# Design review: minibinder variants against a Clostridium DUF1540 domain-containing protein

Target sequence: MGIEFEASNFSKVADKLHGCCLSEDVCGSCEANNCLIKYGKDCIKYCMINKVSGVLDGYKNIPLMDTKVYDELMVIEGIADILKTCKNCSENHYENCIINILRNCYEIILTGHEQEYKGSTLLYLSELKENNPELSDKIFARFMAK

Starting binder: SERYVRPFLVEVSGRPRILRRRLHLVPARQEADLEAYLATQRRPFSAAELEEIRTQVLARLAQ

A model of the two together, with the target as the first chain:
């Protein structure tokens, strides 16, 4: 399993994820929606409550058919934050790891598909840049600002 | 996967928003699908904002 995130680190990740939430005024009821951010919030809450770093079938259940609207700037902040967390994690980039699940949720919002993380944020952004150069540059700028 | 919804980046009232739409395999249906999608977005967006979205998405689909 590697080093568990401190409770304060999970709180910081959860706060950034919540910052991507548009609220009921924009979305209507969260409980009626199939939402990548809500799913991520449920997964990290599960991890915090149960003091674990992974979610059984977490990757499999990512809601790929989410048709909600998102604020690009806030999602970019979110993925930059999660990539900084990935950089500090020495192990456990398996598919059901909470960090992997959250990064997948963010990247699916931004690009429509998953992208493998091969252990290097710079490699990840370089590969993203092939088809999404402006997005990759925006994420890198926010990543470096942290 | 072929099951992913395609994101569309649009500017609405000066702020970049990501709309996540399912792409239809038949191009002739994409305009009708856009209208159906916009009908579900009347809570977050005013009529003027919905027109901003329509114009940008239609321009993108015409490419």
């Amino acid at each position: 399993m590697g080093i568990e995130f401190e409770a304060s680190n999970f709180s910081k990740v959860a706060d950034k994820l919540h910052g991507c939430c548009l609220s009921e005024d924009v979305c209507g009821s969260c409980e009626a929606n199939n939402c990548l951010i809500k799913y991520g919030k449920d997964c990290i809450k599960y991890c915090m409550i149960n003091k674990v770093s992974g979610v059984l079938d977490g990757y499999k259940n990512i809601p790929l058919m989410d048709t909600k609207v998102y604020d690009e700037l806030m999602v970019i902040e979110g993925i930059a934050d999660i990539l900084k967390t990935c950089k500090n994690c020495s192990e456990n980039h398996y598919e059901n790891c909470i960090i992997n699940i959250l990064r997948n949720c963010y990247e699916i919002i931004l690009t429509g598909h998953e992208q493998e993380y091969k252990g290097s944020t710079l490699l990840y952004l370089s590969e993203l840049k092939e088809n999404n150069p402006e997005l990759s540059d925006k994420i890198f700028a926010r990543f470096m600002a942290k | 996967s072929e099951r992913y919804v395609r994101p569309f980046l649009v500017e609405v009232s000066g702020r970049p928003r990501i709309l996540r739409r399912r792409l239809h395999l038949v191009p002739a249906r994409q305009e009708a699908d856009l209208e159906a999608y916009l009908a579900t977005q009347r809570r977050p967006f005013s009529a003027a904002e919905l027109e901003e979205i329509r114009t940008q998405v239609l321009a993108r689909l015409a490419q």

The site centred on the target's Val69–Asp71 strand, which paired with the binder's second strand. Around it lay the target's Leu64–Lys68 loop, helical Glu72 and Leu73, the Ile108–Gly112 patch and Val26. All structures and outcomes here were computed, not measured.

Each step edited the template, the best binder so far, and only improvements were carried forward.

## Step 1: phenylalanine 45 to valine

The Val45 variant was predicted to perform far worse than the template. Binder loop residue Phe45 had rested on target Val69, and the variant could not be placed reliably. Valine may have been too short to support that packing.

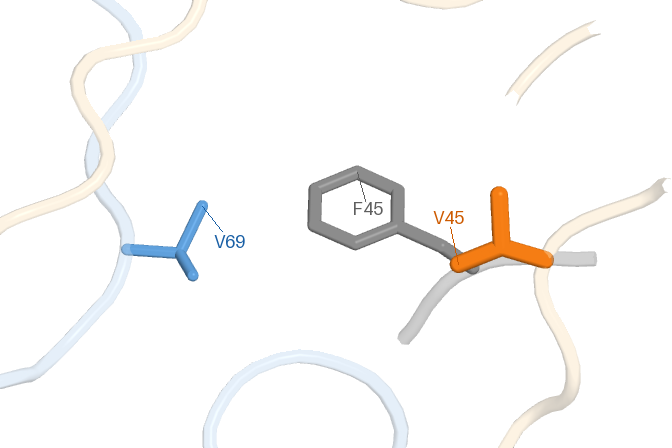
Phenylalanine 45 to valine near target Val69, with the old side chain gray, the new orange and target residues blue. Each close-up shows one of several predicted models, with close polar atoms joined by dashes; the text follows the consensus of the predictions, so the two can differ.

## Step 2: proline 44 to glutamine

The Gln44 variant was predicted to bind better and became the template. Both loop residues touched target Val26, while binder Arg20 lost contact with target Leu36. These contacts did not explain the gain, though removing proline may have relaxed the loop.

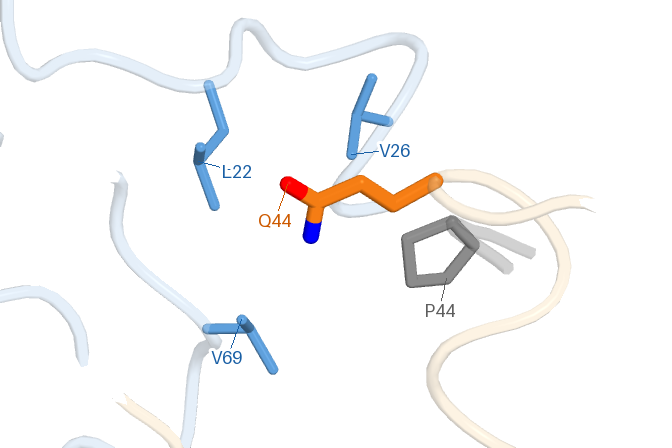
Proline 44 to glutamine, with target Leu22, Val26 and Val69.

## Step 3: proline 16 to histidine

Predicted affinity fell sharply with His16. This second-strand position kept its backbone hydrogen bond and packing with target Glu72 but lost target Leu73. An aromatic ring may have fitted poorly against the target helix.

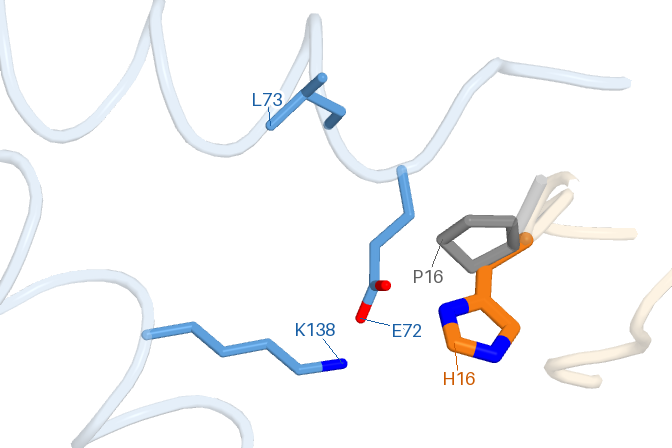
Proline 16 to histidine, with target Glu72, Leu73 and Lys138.

## Step 4: arginine 43 to alanine

The Ala43 edit was neutral for predicted affinity and was not kept. In the binder's loop, arginine had leaned on target Val26, whereas alanine only grazed Asp25 and Val26. The long side chain apparently contributed little.

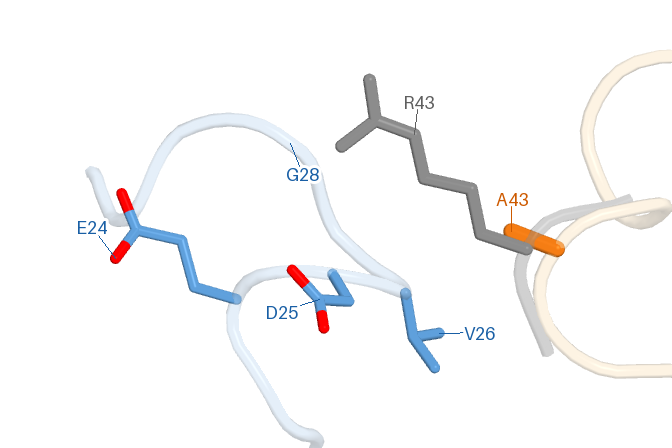
Arginine 43 to alanine, with target Asp25, Val26 and Gly28.

## Step 5: proline 7 to lysine, leucine 9 to asparagine, arginine 15 to histidine

This variant performed far worse than the template in the predictions, with no dependable placement. On the binder's strands, Pro7 had covered target Leu110–Gly112, Leu9 had touched target Glu72, and Arg15 had formed a salt bridge with target Asp71. Lost packing or charge pairing could have been responsible, but no edit was isolated.

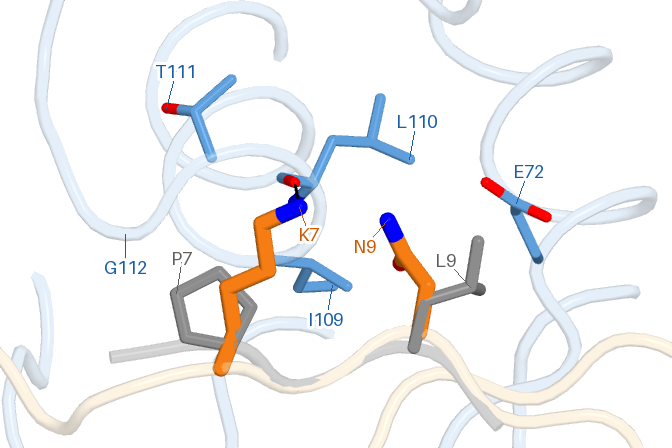
Proline 7 to lysine and leucine 9 to asparagine, with target Glu72 and Ile109–Gly112.

## Step 6: proline 16 to tyrosine

The Tyr16 variant was predicted to bind far worse. Proline had fitted against target Glu72 and Leu73, but tyrosine gave no trustworthy complex. Together with histidine, it suggested that aromatic rings were poorly accommodated here.

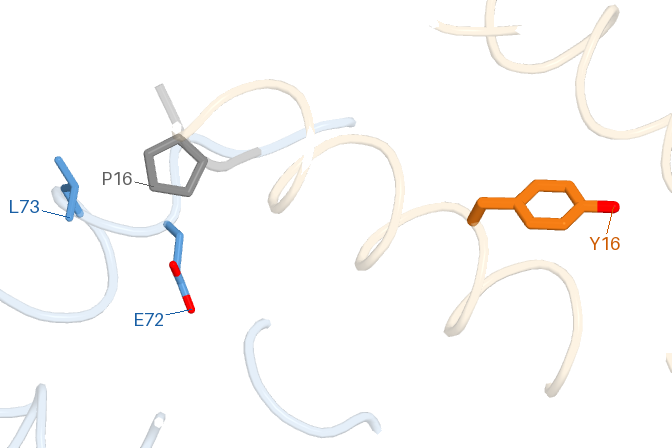
Proline 16 to tyrosine, overlaid on the earlier design's pose, with target Glu72 and Leu73.

## Step 7: tyrosine 37 to phenylalanine

Predicted affinity rose with Phe37, which joined the template. In the binder's helix, tyrosine had touched target Thr67 and Val69 and hydrogen-bonded to the Thr67 backbone. Phenylalanine lay against target Lys68 and Val69 instead. Binder Ile18 also gained target Val75, while binder Arg20 lost target Thr67. Removing the hydroxyl may have let the ring settle onto more nonpolar surface.

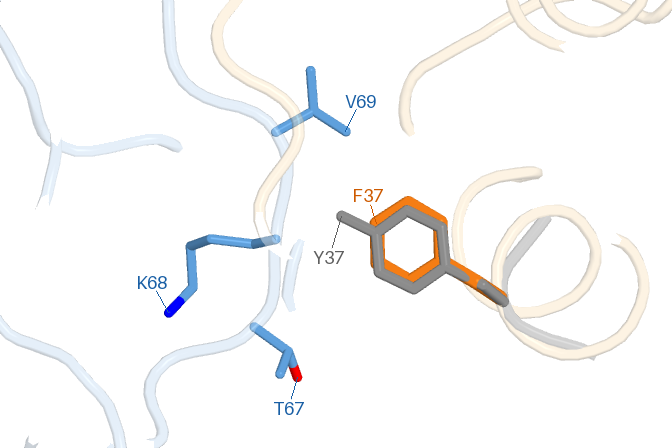
Tyrosine 37 to phenylalanine, with target Thr67, Lys68 and Val69.

## Step 8: valine 5 to phenylalanine, proline 7 to valine, leucine 19 to histidine

These edits greatly reduced predicted affinity and left the binding mode uncertain. Binder Val5 had contacted target Met65, Pro7 had covered target Leu110–Gly112, and Leu19 had skimmed target Lys68 and Val69. Added bulk or altered strand shape might have interfered, but the effects could not be separated.

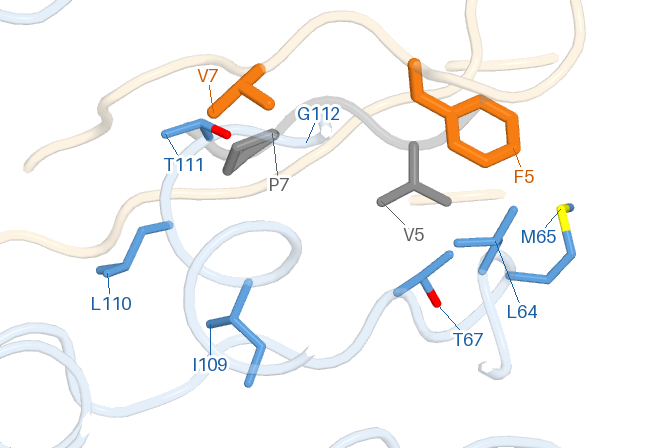
Proline 7 to valine and valine 5 to phenylalanine, with target Met65 and Ile109–Gly112.

## Step 9: arginine 22 to leucine

The Leu22 variant was computed to perform on par with the template and was set aside. This second-strand position kept target Met65 and added Thr67, while binder Ile18 lost target Val75. Packing against methionine apparently needed no positive charge.

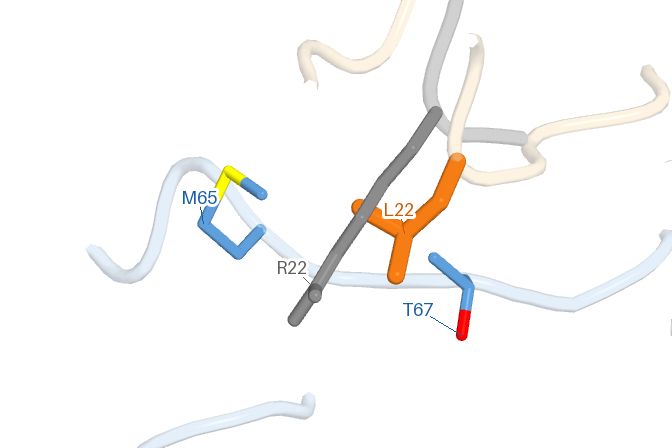
Arginine 22 to leucine, with target Met65 and Thr67.

## Step 10: leucine 19 to alanine, arginine 21 to isoleucine, arginine 22 to leucine

This variant was predicted to bind better, and all three second-strand edits entered the template. Binder Ala19, like leucine, only brushed target Lys68 and Val69. Position 21 lost its faint contact with target Thr67, and position 22 stayed on target Met65. Binder Val5 gained target Thr67, while binder Ile18 lost target Val75.

Leu22 alone had been neutral, so the gain probably involved the other edits or the combination. Isoleucine favors strands and may have steadied this one, but the contacts offered no clear explanation.

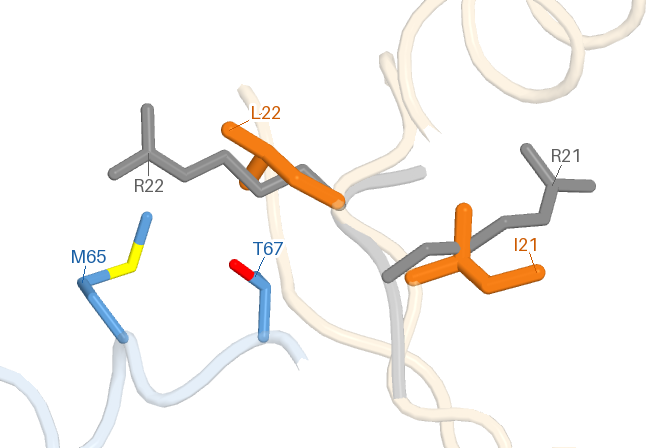
Arginine 22 to leucine and arginine 21 to isoleucine, with target Met65 and Thr67.

## Step 11: arginine 17 to glutamate

Predicted affinity dropped steeply with Glu17, and no reliable complex emerged. On the binder's second strand, Arg17 had lain against target Val69, and in the starting design it had also paired with target Asp71. A negative charge near the target's Asp71 and Glu72 plausibly caused repulsion.

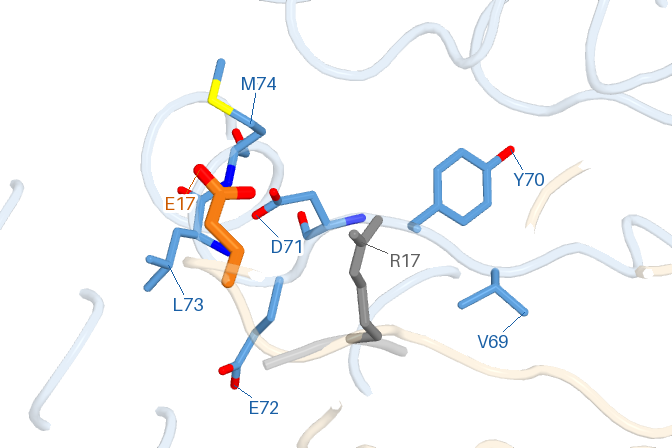
Arginine 17 to glutamate, overlaid on the earlier design's pose, with target Val69, Asp71 and Glu72.

## Step 12: arginine 20 to valine

The Val20 edit left predicted affinity about level and was not adopted. Arginine had hydrogen-bonded to the backbones of target Leu64, Asp66 and Ile108 and touched Tyr70, Ile108 and Ile109. Valine kept the backbone bond to target Lys68 and contacted Thr67 and Tyr70, while binder Val5 lost target Thr67. Valine's preference for strands may have offset the lost bonds.

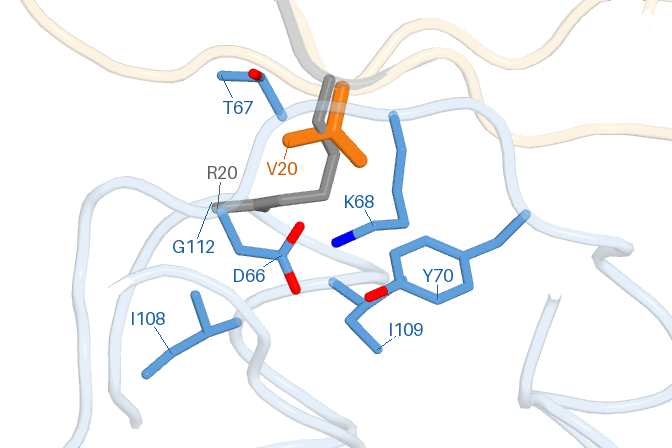
Arginine 20 to valine, with target Asp66–Lys68, Tyr70, Ile108 and Ile109.

## Step 13: isoleucine 18 to valine, phenylalanine 37 to isoleucine, phenylalanine 45 to alanine

The variant's modelled performance was far below the template's, and its position was unresolved. Binder Ile18 had paired with the target's Tyr70 backbone and contacted its Glu72, Ile109 and Leu110. Both phenylalanines had rested on target Val69. Every edit shrank a hydrophobic side chain, and the loss was consistent with step 1, though not attributable to position 45 alone.

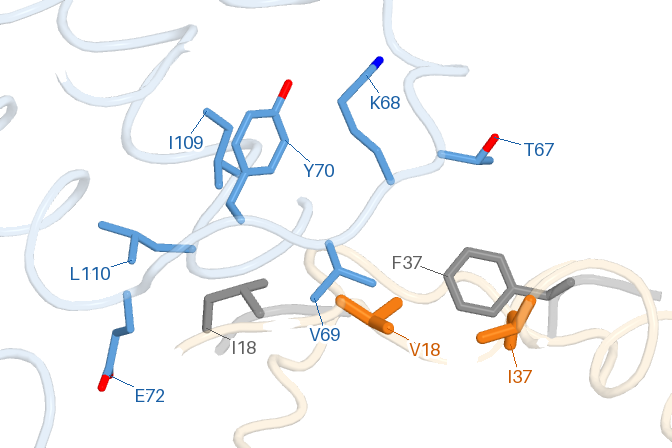
Isoleucine 18 to valine and phenylalanine 37 to isoleucine, overlaid on the earlier design's pose, with target Val69, Tyr70, Ile109 and Leu110.

## Step 14: alanine 19 to tyrosine

The Tyr19 variant was predicted to bind worse. Tyrosine pressed against target Val69, which alanine had only grazed. Binder Arg17 gained target Tyr70, and binder Arg20 formed a salt bridge with target Asp66. However, binder Pro16 lost its packing with target Glu72 and Leu73, and binder Ile18 lost target Ile109. The large ring may have shifted the strand at its neighbours' expense.

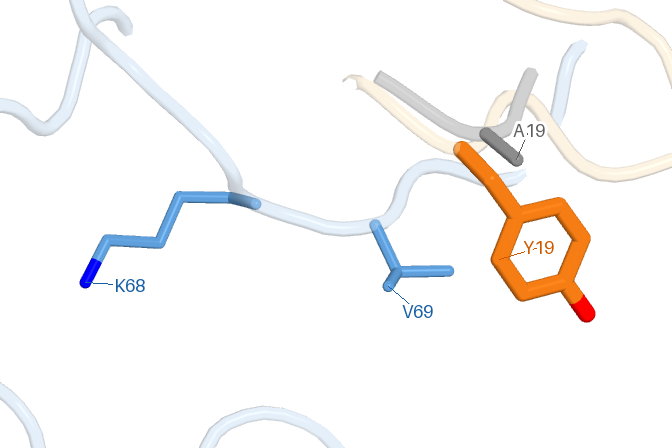
Alanine 19 to tyrosine, with target Lys68 and Val69.

## Step 15: proline 16 to arginine

Predicted affinity stayed flat with Arg16, so proline remained. Arginine kept the backbone bond and packing with target Glu72 and added a salt bridge to it, but lost target Leu73 and approached the like charge of target Lys138. These effects may have cancelled. Losing Leu73 therefore seemed insufficient to explain the histidine result.

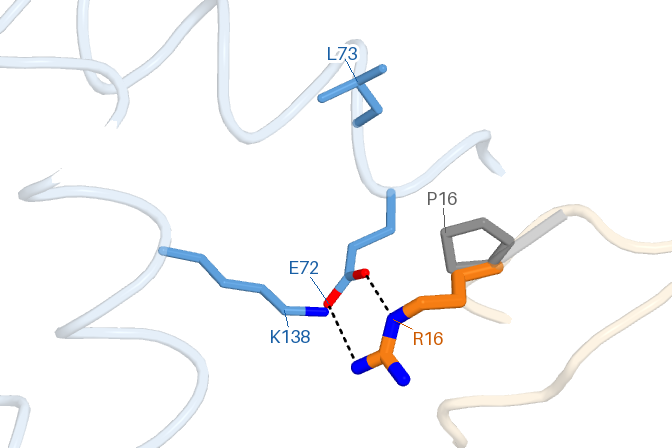
Proline 16 to arginine, with target Glu72, Leu73 and Lys138.

## Step 16: proline 7 to asparagine

The Asn7 edit was neutral for computed affinity and was not retained. Proline had covered target Leu110–Gly112, whereas asparagine touched Thr111 and hydrogen-bonded to the Ile108 and Ile109 backbones. Binder Arg20 lost its packing against those isoleucines. Polar bonds apparently compensated for nonpolar contact.

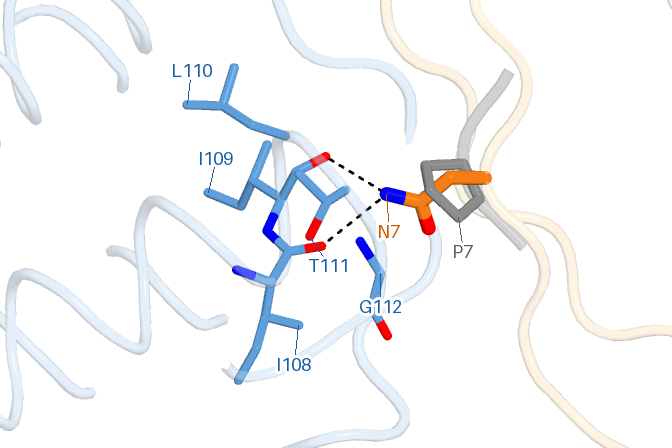
Proline 7 to asparagine, with target Ile108–Gly112.

## Step 17: alanine 19 to tyrosine, arginine 20 to phenylalanine, glutamine 44 to valine

This variant was predicted to perform far worse than the template and had no credible placement. Binder Arg20 had made backbone-directed hydrogen bonds to the target, and binder Gln44 by now bonded to the target's Val69 backbone besides touching Val26. Neither replacement side chain could hydrogen-bond. Tyr19 had already hurt alone, and the other edits probably compounded that.

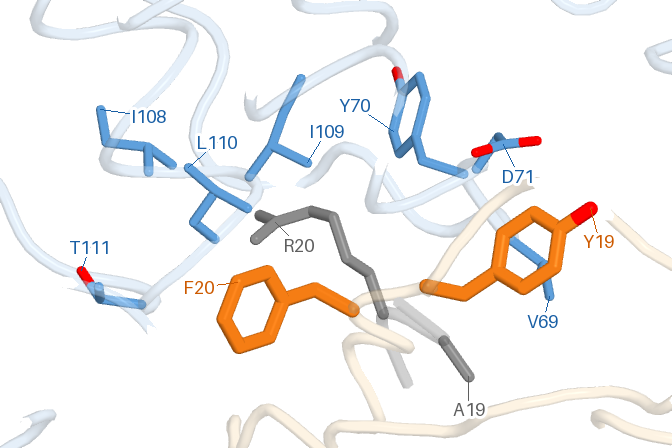
Arginine 20 to phenylalanine and alanine 19 to tyrosine, overlaid on the earlier design's pose, with target Val69–Asp71 and Ile108–Thr111.

## Step 18: valine 5 to isoleucine

The Ile5 variant was expected to bind about as well and was not kept. This first-strand position held target Met65 but lost Thr67. Binder Ile18 lost target Leu110, and binder Phe37 lost target Lys68. The extra carbon brought no evident benefit.

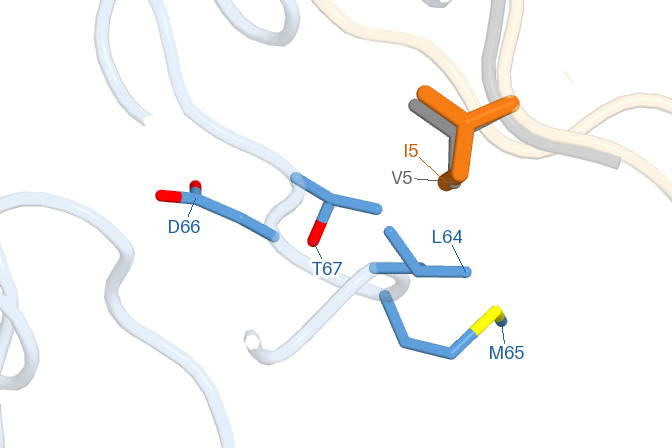
Valine 5 to isoleucine, with target Leu64–Thr67.

## Step 19: leucine 22 to phenylalanine

Predicted affinity held steady with Phe22, leaving the template unchanged. Both side chains rested on target Met65, as arginine had, suggesting that flexible methionine accepted varied partners.

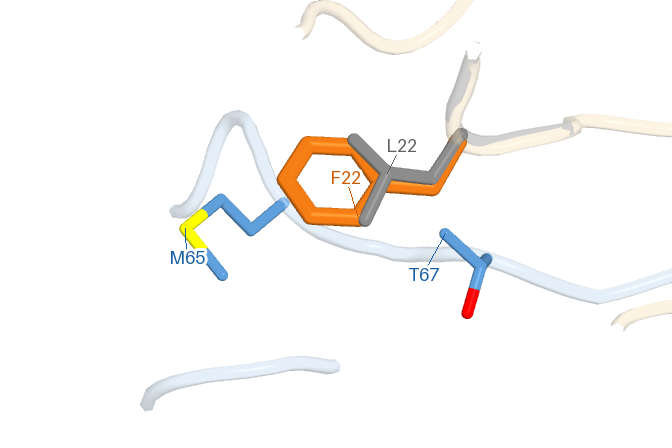
Leucine 22 to phenylalanine, with target Met65 and Thr67.

## The best design and what the predictions favored

The step 10 design was best overall and was predicted to bind far better than the start. It carried leucine 19 to alanine, arginine 21 to isoleucine, arginine 22 to leucine, tyrosine 37 to phenylalanine and proline 44 to glutamine.

Final binder: SERYVRPFLVEVSGRPRIARILLHLVPARQEADLEAFLATQRRQFSAAELEEIRTQVLARLAQ

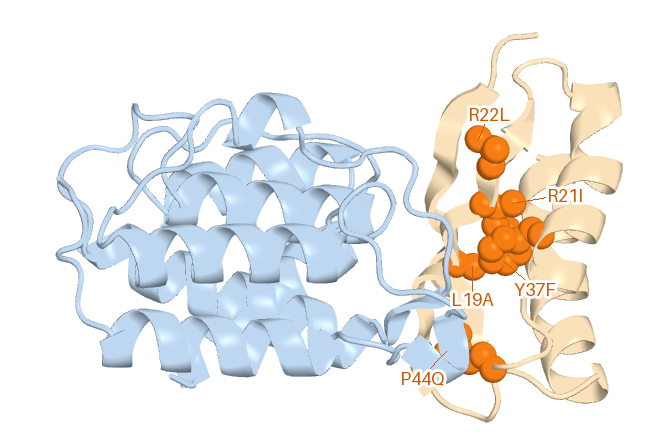
The whole final complex, with the target pale blue, the binder pale orange and side chains that differ from the start as orange spheres.

The predictions favored a binder strand whose positions 16, 18 and 20 paired with the backbones of target Glu72, Tyr70 and Lys68. Binder Ile18 reached the target's hydrophobic Ile109 and Leu110, and binder Arg15 paired with target Asp71, although neither was edited alone. Around target Val69, the preferred binder residues were phenylalanine at 37 and 45, arginine at 17 and glutamine at 44. A small residue at 19 with isoleucine at 21 and leucine at 22 was favored as a set.

Binder positions 5, 22 and 43 tolerated the single edits tried, and asparagine at 7, arginine at 16 and valine at 20 were each accepted. The predictions argued against aromatic rings at binder position 16, a negative charge at 17, tyrosine at 19 and a smaller side chain at 45.